# A macro domain's loop-and-strand face, and what a small helical protein can do with it

One arginine stands out on this patch of the target: it is the only positively charged side chain there, with a glutamate two residues further along the chain. Around them lie a flexible-looking run of loop residues, an exposed isoleucine and a pair of neighbouring aromatics. A binder has to satisfy charge, bare backbone and greasy surface at once.

The target is a bacterial macro domain-containing protein, or possibly one domain of it. Macro domains are best known for binding ADP-ribose.

Target: MISYTNGNILHNQADAIINPVNTVGVMGKGLALQFKNVFPDNFKAYKSACDSKELTTGKMLTVATQSISAPFYIINFPTKAHWRGKSKIEYIKDGLADLIKEVKRLELTSVALPALGSGLGGLPWTEVEREIQASLSEMPEVEWRIYPPQVTE

The binder is an 80-residue minibinder, and its first baseline is this sequence.

Starting binder: QQQYSEADLQQAYARALQAAQDDNYDPEEDEDEDEGSYLGQFLRIIREAREEGASKDEIHRRLFQAYKKFYKDNGFPDLQ

Folding the sequences together gives this model.
């Protein structure tokens, strides 16, 4: 099931929440900075993966929160190669394919995700939304909670 | 026969998560733990996974799956 919601994704109690990232190890602004502040161990794992060049576009970095309550995982989704760069639709398409594999592997039943690559990344939301819908529809049994771009974007 | 509460399961899971992250913890040394208890079952999962050479991420995945299964088996509210 795919649903749209608003508010602060960091308060969502899905099994996993998706953090859009770059591959150079910086969570410096906006949502990424909030993820760093709320989940400092996730940032540590993310930075380590970037420094060792293990994190690339098209691949998820999944980090357990070690919590007894949701969210149980942060899934870091590279939407840009560098924080100054733009997103490419290929990063979103390839990343979504790998996200589906991770959700299956972890047997997650709910996932919250933001607007991937459409804000600062510069991709039109209509194109990103189409890719999200196509990929996530492969797993209709999962509750997908999408946070679309805010109207002031 | 004791009926375990949701809080008992949560406490067992929390202890198991700590044990899984502790490289020096040896589940075999926890002789007082009942094999049938939730904690005993989580500790067995850790021991078996370590014997297979599983990563900490794989150990966590197995613990998480067991935690969800125990919630379902006991009819507790859906795990958030």
């Amino acid at each position: 099931m795919i649903s749209y919601t608003n508010g602060n994704i960091l308060h969502n109690q899905a099994d996993a929440i998706i953090n859009p990232v770059n591959t150079v190890g910086v969570m410096g602004k906006g949502l990424a900075l909030q993820f760093k502040n709320v989940f400092p161990d996730n940032f540590k794992a993310y930075k380590s993966a970037c420094d060792s060049k293990e994190l690339t576009t098209g691949k998820m970095l999944t980090v357990a929160t070690q919590s007894i309550s949701a969210p149980f995982y942060i899934i870091n989704f590279p939407t840009k190669a560098h924080w100054r760069g733009k997103s490419k639709i290929e990063y979103i398409k390839d990343g979504l394919a790998d996200l589906i594999k991770e959700v299956k592997r972890l047997e997650l039943t709910s996932v919250a995700l933001p607007a991937l690559g459409s804000g600062l990344g510069g991709l039109p939301w209509t194109e990103v939304e189409r890719e999200i819908q196509a990929s996530l529809s492969e797993m209709p049994e999962v509750e997908w909670r999408i946070y679309p771009p805010q109207v002031t974007e | 026969q004791q009926q375990y509460s949701e809080a008992d399961l949560q406490q067992a899971y929390a202890r198991a998560l700590q044990a899984a992250q502790d490289d020096n913890y040896d589940p075999e040394e926890d002789e007082d733990e009942d094999e049938g208890s939730y904690l005993g079952q989580f500790l067995r999962i850790i021991r078996e996974a370590r014997e297979e050479g599983a990563s900490k991420d794989e150990i966590h995945r197995r613990l998480f799956q067991a935690y969800k299964k125990f919630y379902k088996d006991n009819g507790f509210p859906d795990l958030q």

The arginine is the target's R105 and the glutamate its E107; the isoleucine is I68, and the aromatics are F72 and Y73. The binder meets them mainly with helix 1 and helix 3. Each round tests edits on the current baseline, and only a predicted improvement replaces it. Structures and outcomes alike are computed: each answer forecasts a change in binding that nobody has measured.

## Helix 3 beside I68 and E107

If a variant with R to I at position 61, Y to F at position 67 and K to H at position 68 were made, would it lose grip on the target? Yes, its grip is predicted to loosen by a wide margin, and the baseline stays. In the baseline, binder R61 lies against the target's R105 and L106, despite the like charge of R105. Y67 rests on I68 and its hydroxyl hydrogen-bonds to that residue's backbone, while K68's side chain does the same to the backbone of E107. The variant has no reliable modelled pose, so its contacts cannot say which edit does the harm.

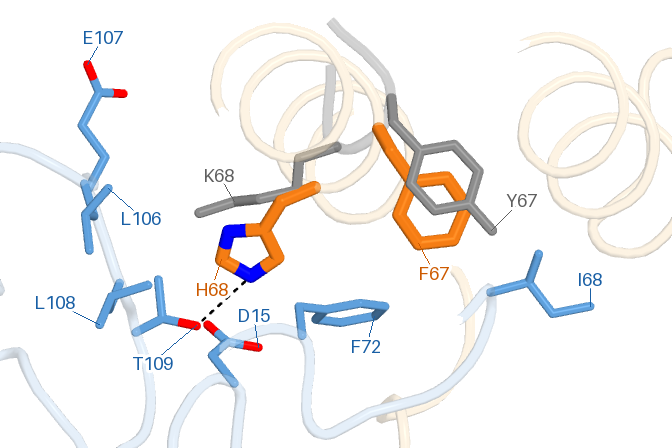
Y to F at position 67 and K to H at position 68, near the target's I68, F72, E107 and T109, with old side chains gray, new ones orange and target residues blue. Here and below, any dashes link polar atoms that lie close in one sampled model; the description keeps to bonds found in a majority of the models.

Is binding better after Q to R at position 2 and Y to F at position 67, or not? Not better: the prediction is worse, and neither edit is kept. Position 2 is in a loop with no steady target contact before or after. On helix 3, F67 loses the hydrogen bond to I68's backbone and leans on the target's F72 instead. Binder D57 gains a salt bridge with R105, yet the forecast still falls. The likely reason is the missing hydroxyl, since phenylalanine keeps the ring but has nothing polar to offer the backbone.

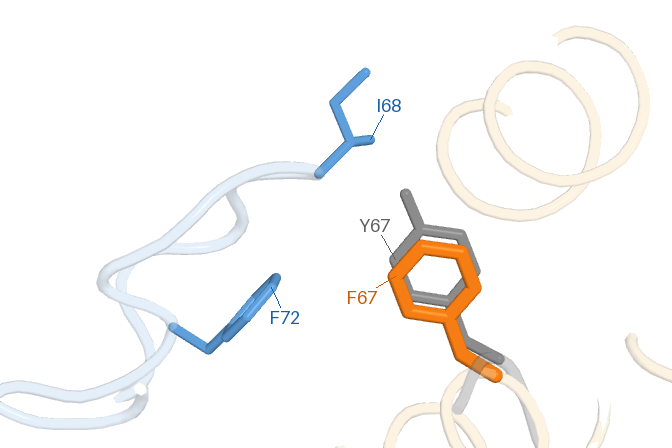
Y to F at position 67, with the target's I68 and F72.

Were the binder to carry L to F at position 17, F to Y at position 64 and Y to I at position 67, how would it fare against the baseline? Much worse, by prediction, so the baseline holds. L17, on helix 1, packs against the target's Q66; F64, on helix 3, covers F72 and Y73; Y67 serves I68 as before. All three contact residues change together and the model finds no dependable placement for the result. The contacts therefore leave the drop unexplained.

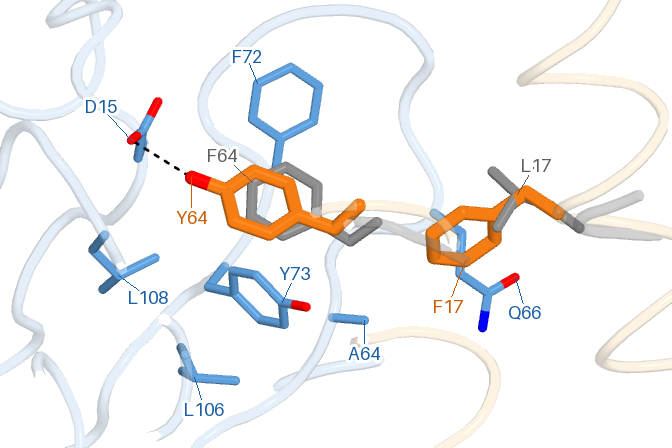
L to F at position 17 and F to Y at position 64, with the target's Q66, F72, Y73 and L108 among the residues drawn.

## Helix 1 over Q66 and I68

Rate Q to V at position 10 together with L to Y at position 17: positive, negative or null for affinity? Strongly negative, as predicted, and the edits are dropped. Both positions are on helix 1, where Q10 packs on the target's I68 and L17 on its Q66. Valine is smaller and purely nonpolar; tyrosine is bulkier and carries a hydroxyl. Without a trustworthy pose for the variant, neither difference can be tied to the loss.

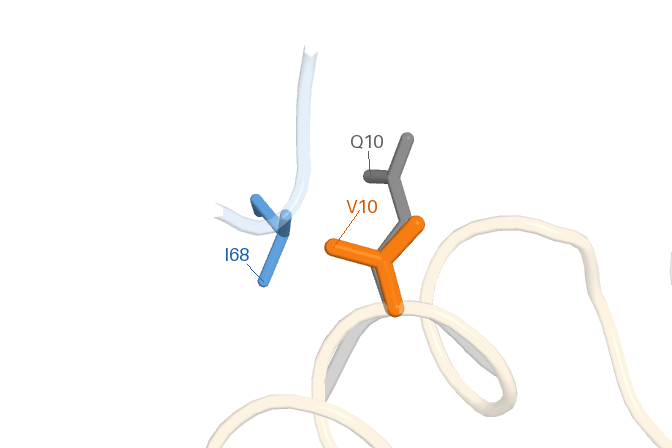
Q to V at position 10, laid onto the earlier design's pose, with the target's I68.

What is the binding outcome of Y to W at position 13, H to A at position 60 and Y to H at position 67? A large predicted reduction; the baseline is unchanged. Y13, on helix 1, packs on the target's I68. H60, on helix 3, packs on A64 and Y73 and hydrogen-bonds to Y73, a polar link that alanine's side chain cannot make. That may contribute, but the new pose is unreliable and the three edits are not separated.

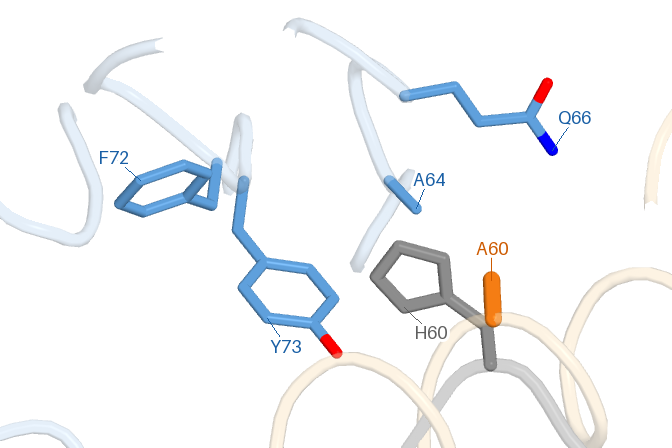
H to A at position 60, with the target's A64, Q66, F72 and Y73.

If a variant with D to Y at position 30 and Y to F at position 67 were made, would it lose grip? Yes, the model expects a looser hold, and the baseline stays. Position 30 is in a loop that makes no steady contact either way. F67 gives up its hydrogen bond to I68's backbone and now only grazes the target's I68 and F72. Binder Q10 also comes away from I68, while K68 gains a hydrogen bond to T109. Again the absent hydroxyl is the plausible cause, though the edits arrive as a pair.

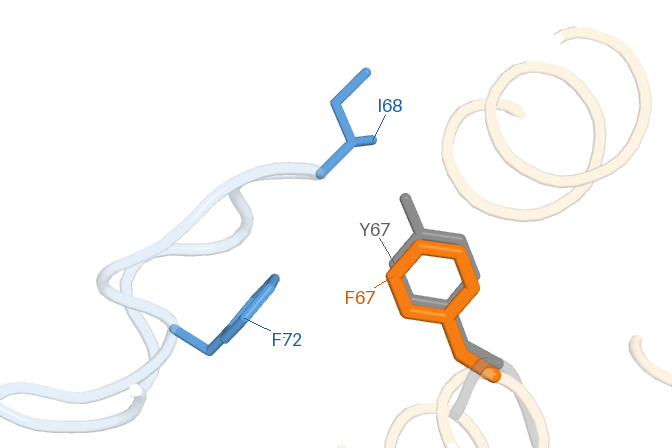
Y to F at position 67, with the target's I68 and F72.

Is binding better after Q to R at position 10 and D to P at position 78, or not? Better, yes, according to the prediction, and both edits carry forward into a new baseline. R10 still packs on the target's I68 and adds a hydrogen bond to S69. Position 78, in the loop near the binder's end, has no steady target contact before or after. The likely gain is arginine's longer, polar side chain finding a partner in S69, although proline's share is not isolated.

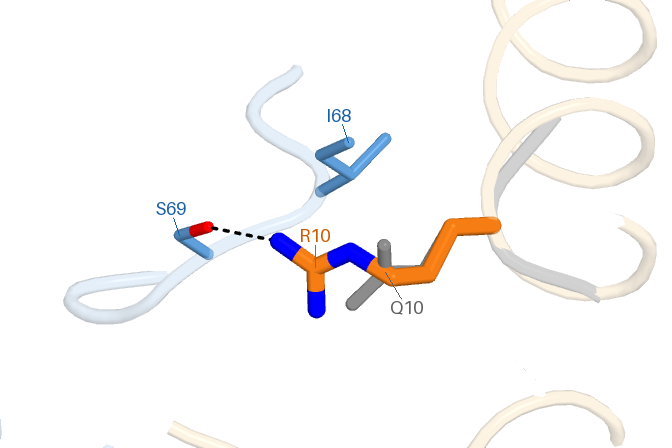
Q to R at position 10, with the target's I68 and S69.

## The R105 to E107 stretch

Were the binder to carry Q to R at position 65 and Y to M at position 67, how would it fare against the new baseline? Probably worse, and neither edit is kept. Q65, on helix 3, hydrogen-bonds through its side chain to L106's backbone and packs on E107; R65 trades the backbone bond for a salt bridge with E107. Y67, which in this baseline touches F72 as well as I68, becomes a methionine with no steady contact. R10 and K68 also shift their contacts. An inference is that the new charge pair does not repay the loss of tyrosine's ring and hydroxyl.

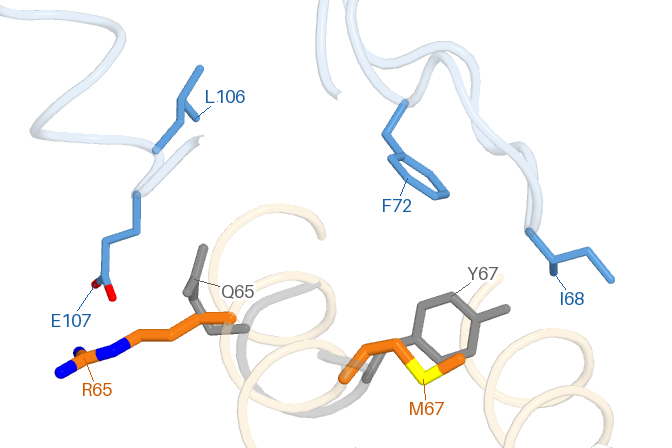
Q to R at position 65 and Y to M at position 67, with the target's I68, F72, L106 and E107.

Rate R to V at position 10 plus R to Y at position 61: positive, negative or null? Negative, and heavily so in the prediction; the baseline remains. V10 keeps its packing on the target's I68 but loses the hydrogen bond to S69, as a nonpolar side chain must. Y61 stays on L106 and gains a hydrogen bond to E107, but no longer packs on R105. The lost polar contact may matter, yet these modest changes do not account for so large a fall.

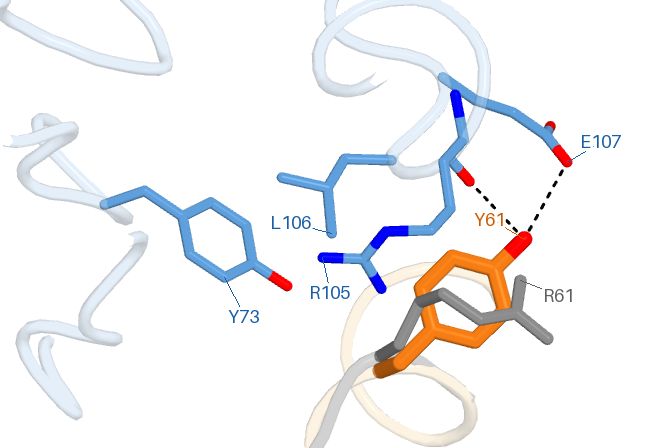
R to Y at position 61, with the target's Y73, R105, L106 and E107.

What is the binding outcome of Q to H at position 65 and L to K at position 79? A predicted reduction, so the baseline is retained. H65 keeps the hydrogen bond to L106's backbone and packs on the target's L106 and E107. L79, in the final loop, packs on F72; K79 makes no steady contact. Nearby, R61 stops packing on R105, F64 reaches L108, and K68 swaps E107's backbone for T109. The likelier weakness is at position 79, where a charged lysine is a poor substitute for a greasy side chain against an aromatic ring.

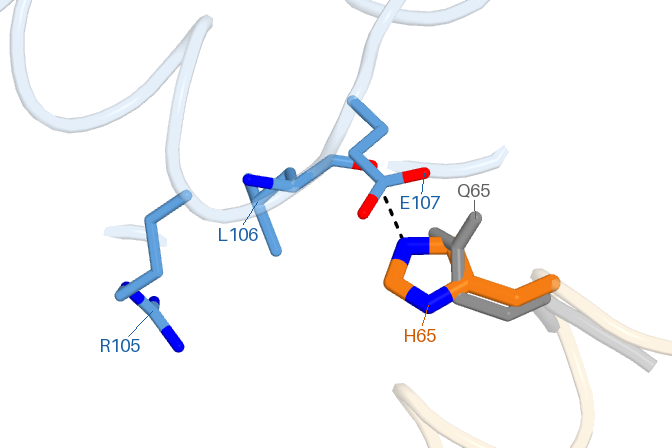
Q to H at position 65, with the target's R105, L106 and E107.

If a variant with R to W at position 61 and Q to V at position 65 were made, would it lose grip? Yes, a weaker hold is predicted, and the edits go no further. W61 hydrogen-bonds to the backbone of the target's L106 and packs on L106 and E107, but leaves R105. V65 merely skims E107 and no longer bonds to L106's backbone. F64 gains L108, and K68 moves from E107's backbone to T109. One possible reason is valine's small size, which leaves little surface against E107; the tryptophan's effect is not separated from it.

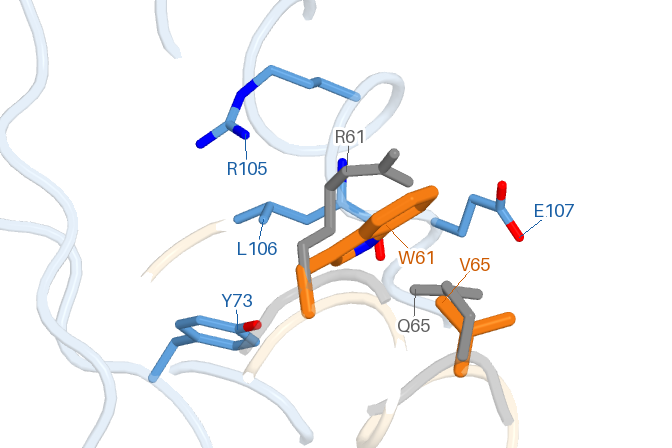
R to W at position 61 and Q to V at position 65, with the target's Y73, R105, L106 and E107.

## Around F72 and Y73

Is binding better after R to L at position 10 and F to R at position 64, or not? Not better; it is predicted to be far worse, and the baseline stands. R10 had been packing on the target's I68 and bonding to S69, and F64 covering F72 and Y73. Trading a greasy ring for a charged side chain beside two aromatics is a plausible fault. Still, the model offers no pose firm enough to confirm it, or to clear the leucine.

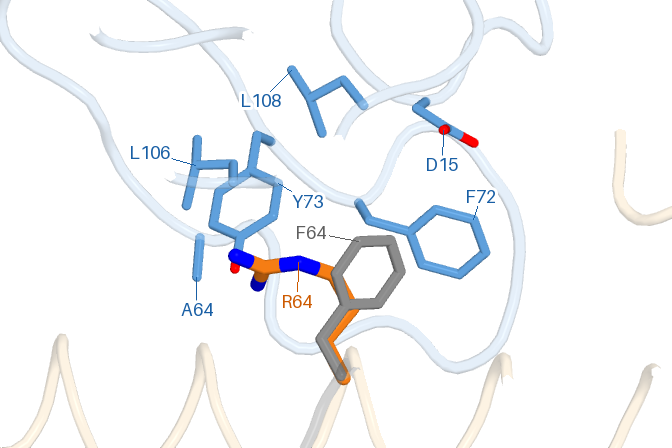
F to R at position 64, laid onto the earlier design's pose, with the target's F72, Y73, L106 and L108 among the residues drawn.

Were the binder to carry D to Y at position 30, E to V at position 33 and Q to I at position 65, how would it fare against the baseline? Likely better, and all three edits enter a new baseline. Positions 30 and 33 are in a loop without steady target contacts. I65 gives up the hydrogen bond to L106's backbone but still packs on the target's E107. R61 now hydrogen-bonds to R105's backbone, F64 adds L108, and K68 exchanges E107's backbone for T109. The new R61 bond may help, since the F64 and K68 shifts also appear in weaker variants. No single edit can claim the gain.

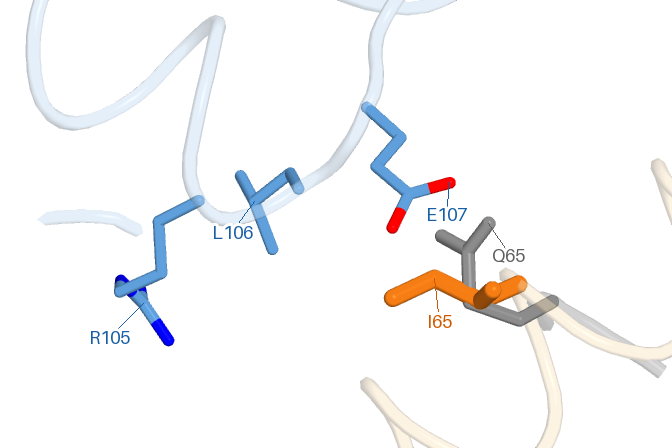
Q to I at position 65, with the target's R105, L106 and E107.

Rate R to V at position 61, F to V at position 64 and Y to L at position 67: positive, negative or null? Strongly negative by prediction, and the baseline is kept. V61 holds only the target's L106, losing R105. V64 stays on F72 and Y73 but leaves D15 and L108. L67 touches F72 alone, without I68 or its backbone bond. H60's bond to Y73 and the backbone bond between binder Q80 and target A70 disappear too. The probable cause is that smaller, nonpolar side chains cover less and bond to nothing, though the blame cannot be divided.

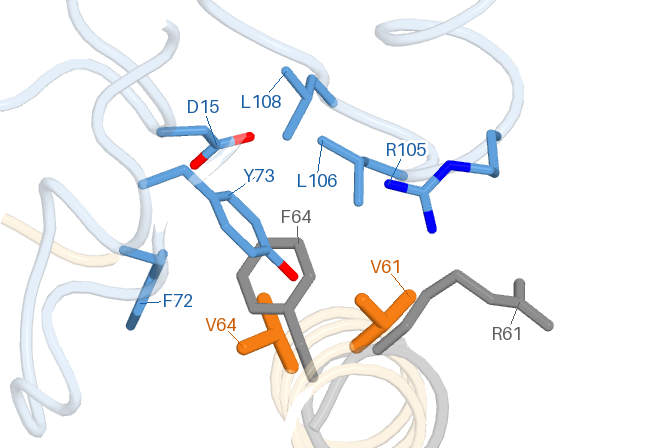
R to V at position 61 and F to V at position 64, with the target's D15, F72, Y73, R105, L106 and L108.

## Beyond the contact surface

What is the binding outcome of G to D at position 36 and I to V at position 45? No meaningful shift is predicted, so the baseline is left as it is. Position 36 is in a loop and 45 on helix 2; neither has a steady target contact before or after. With nothing to gain or lose at the interface, a flat result is unsurprising.

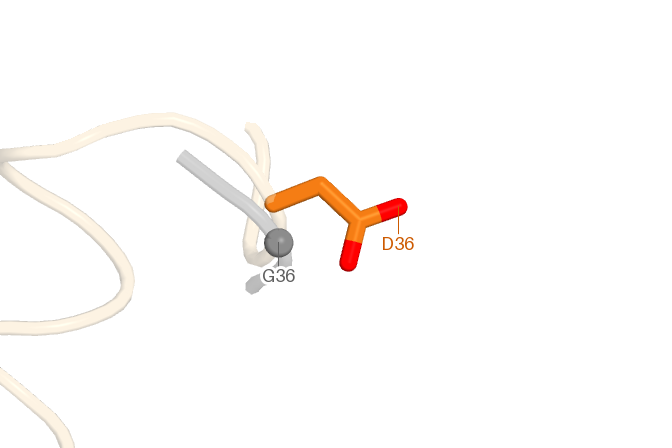
G to D at position 36, with no target residue close enough to be drawn.

If a variant with E to D at position 29, D to T at position 57 and Y to W at position 71 were made, would it lose grip? No, its grip is expected to stay about the same, and the edits are not adopted. The loop residue 29 and helix 3 residues 57 and 71 lack steady target contacts in both versions. R10 gains a hydrogen bond to the backbone of the target's I68, but that extra contact brings no predicted benefit.

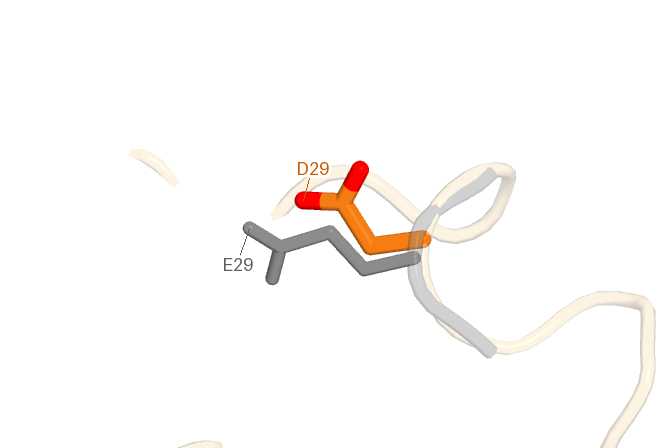
E to D at position 29, with no target residue close enough to be drawn.

Is binding better after D to E at position 32 and F to L at position 42, or not? Not better; the forecast is essentially unchanged, and so is the baseline. Position 32 is in a loop, 42 on helix 2, and neither steadily meets the target. The first edit preserves charge and the second greasiness, so both are mild changes as well as remote ones.

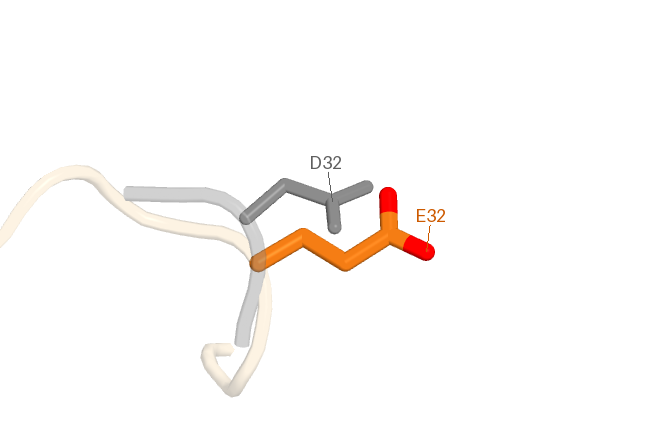
D to E at position 32, with no target residue close enough to be drawn.

Were the binder to carry S to T at position 5 and G to D at position 36, how would it fare against the baseline? Likely on par with it, and neither edit is taken up. Both positions are in loops without steady target contacts, before or after. Threonine keeps serine's hydroxyl, and the aspartate's new charge has no target partner nearby.

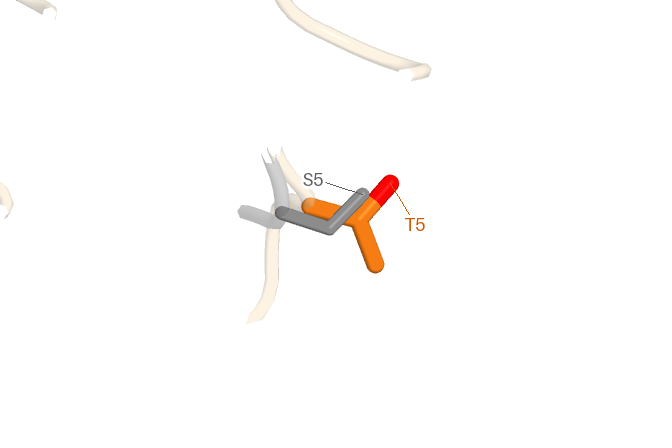
S to T at position 5, with no target residue close enough to be drawn.

## The assembled interface

The best design overall is the baseline set by Q to I at position 65 with its two loop edits, built on Q to R at position 10 and D to P at position 78. It is predicted to bind better than the starting sequence, with a confidently modelled interface. Whether it binds in reality is unknown.

Final binder: QQQYSEADLRQAYARALQAAQDDNYDPEEYEDVDEGSYLGQFLRIIREAREEGASKDEIHRRLFIAYKKFYKDNGFPPLQ

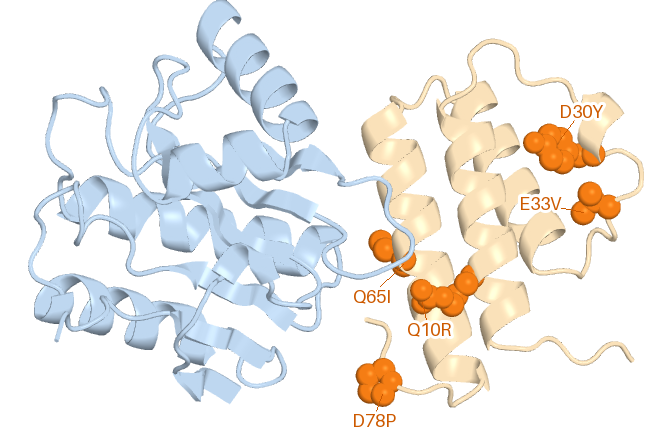
The whole final complex, with the target pale blue, the binder pale orange and the side chains that differ from the start shown as orange spheres.

## What this target wants from a binder

The predictions favor a tyrosine at binder position 67, where the ring meets the target's I68 and F72 and the hydroxyl bonds to I68's backbone. Phenylalanine, isoleucine, histidine, methionine and leucine all fare worse there, always alongside other edits. The two phenylalanine rounds are the most telling, because their companion edits touch nothing.

At position 10 they favor a long polar side chain: arginine covers I68 and reaches S69, while valine and leucine appear only in much weaker variants. Position 64 seems to want phenylalanine against F72 and Y73; tyrosine, arginine and valine all sit in sharply weaker combinations. Position 79 probably wants a greasy residue facing F72, not a lysine.

Position 61 keeps its arginine despite the like charge of R105, as isoleucine, tyrosine, tryptophan and valine all come with losses. Position 65 is subtler. Isoleucine belongs to the best design even without a bond to L106's backbone, whereas arginine, histidine and valine belong to weaker ones, so neither a polar bond nor greasiness alone settles the choice. K68, which in the final model pairs with D15 and bonds to T109, is best left alone, as are H60, Y13 and L17, though the evidence for each is entangled with other edits.

What the predictions advise against is trimming or neutralizing several contact residues at once, or counting a new bond as a gain without asking what it replaces. Away from the contact surface, mild edits change little, so helix 1 and helix 3 are where design effort is best spent.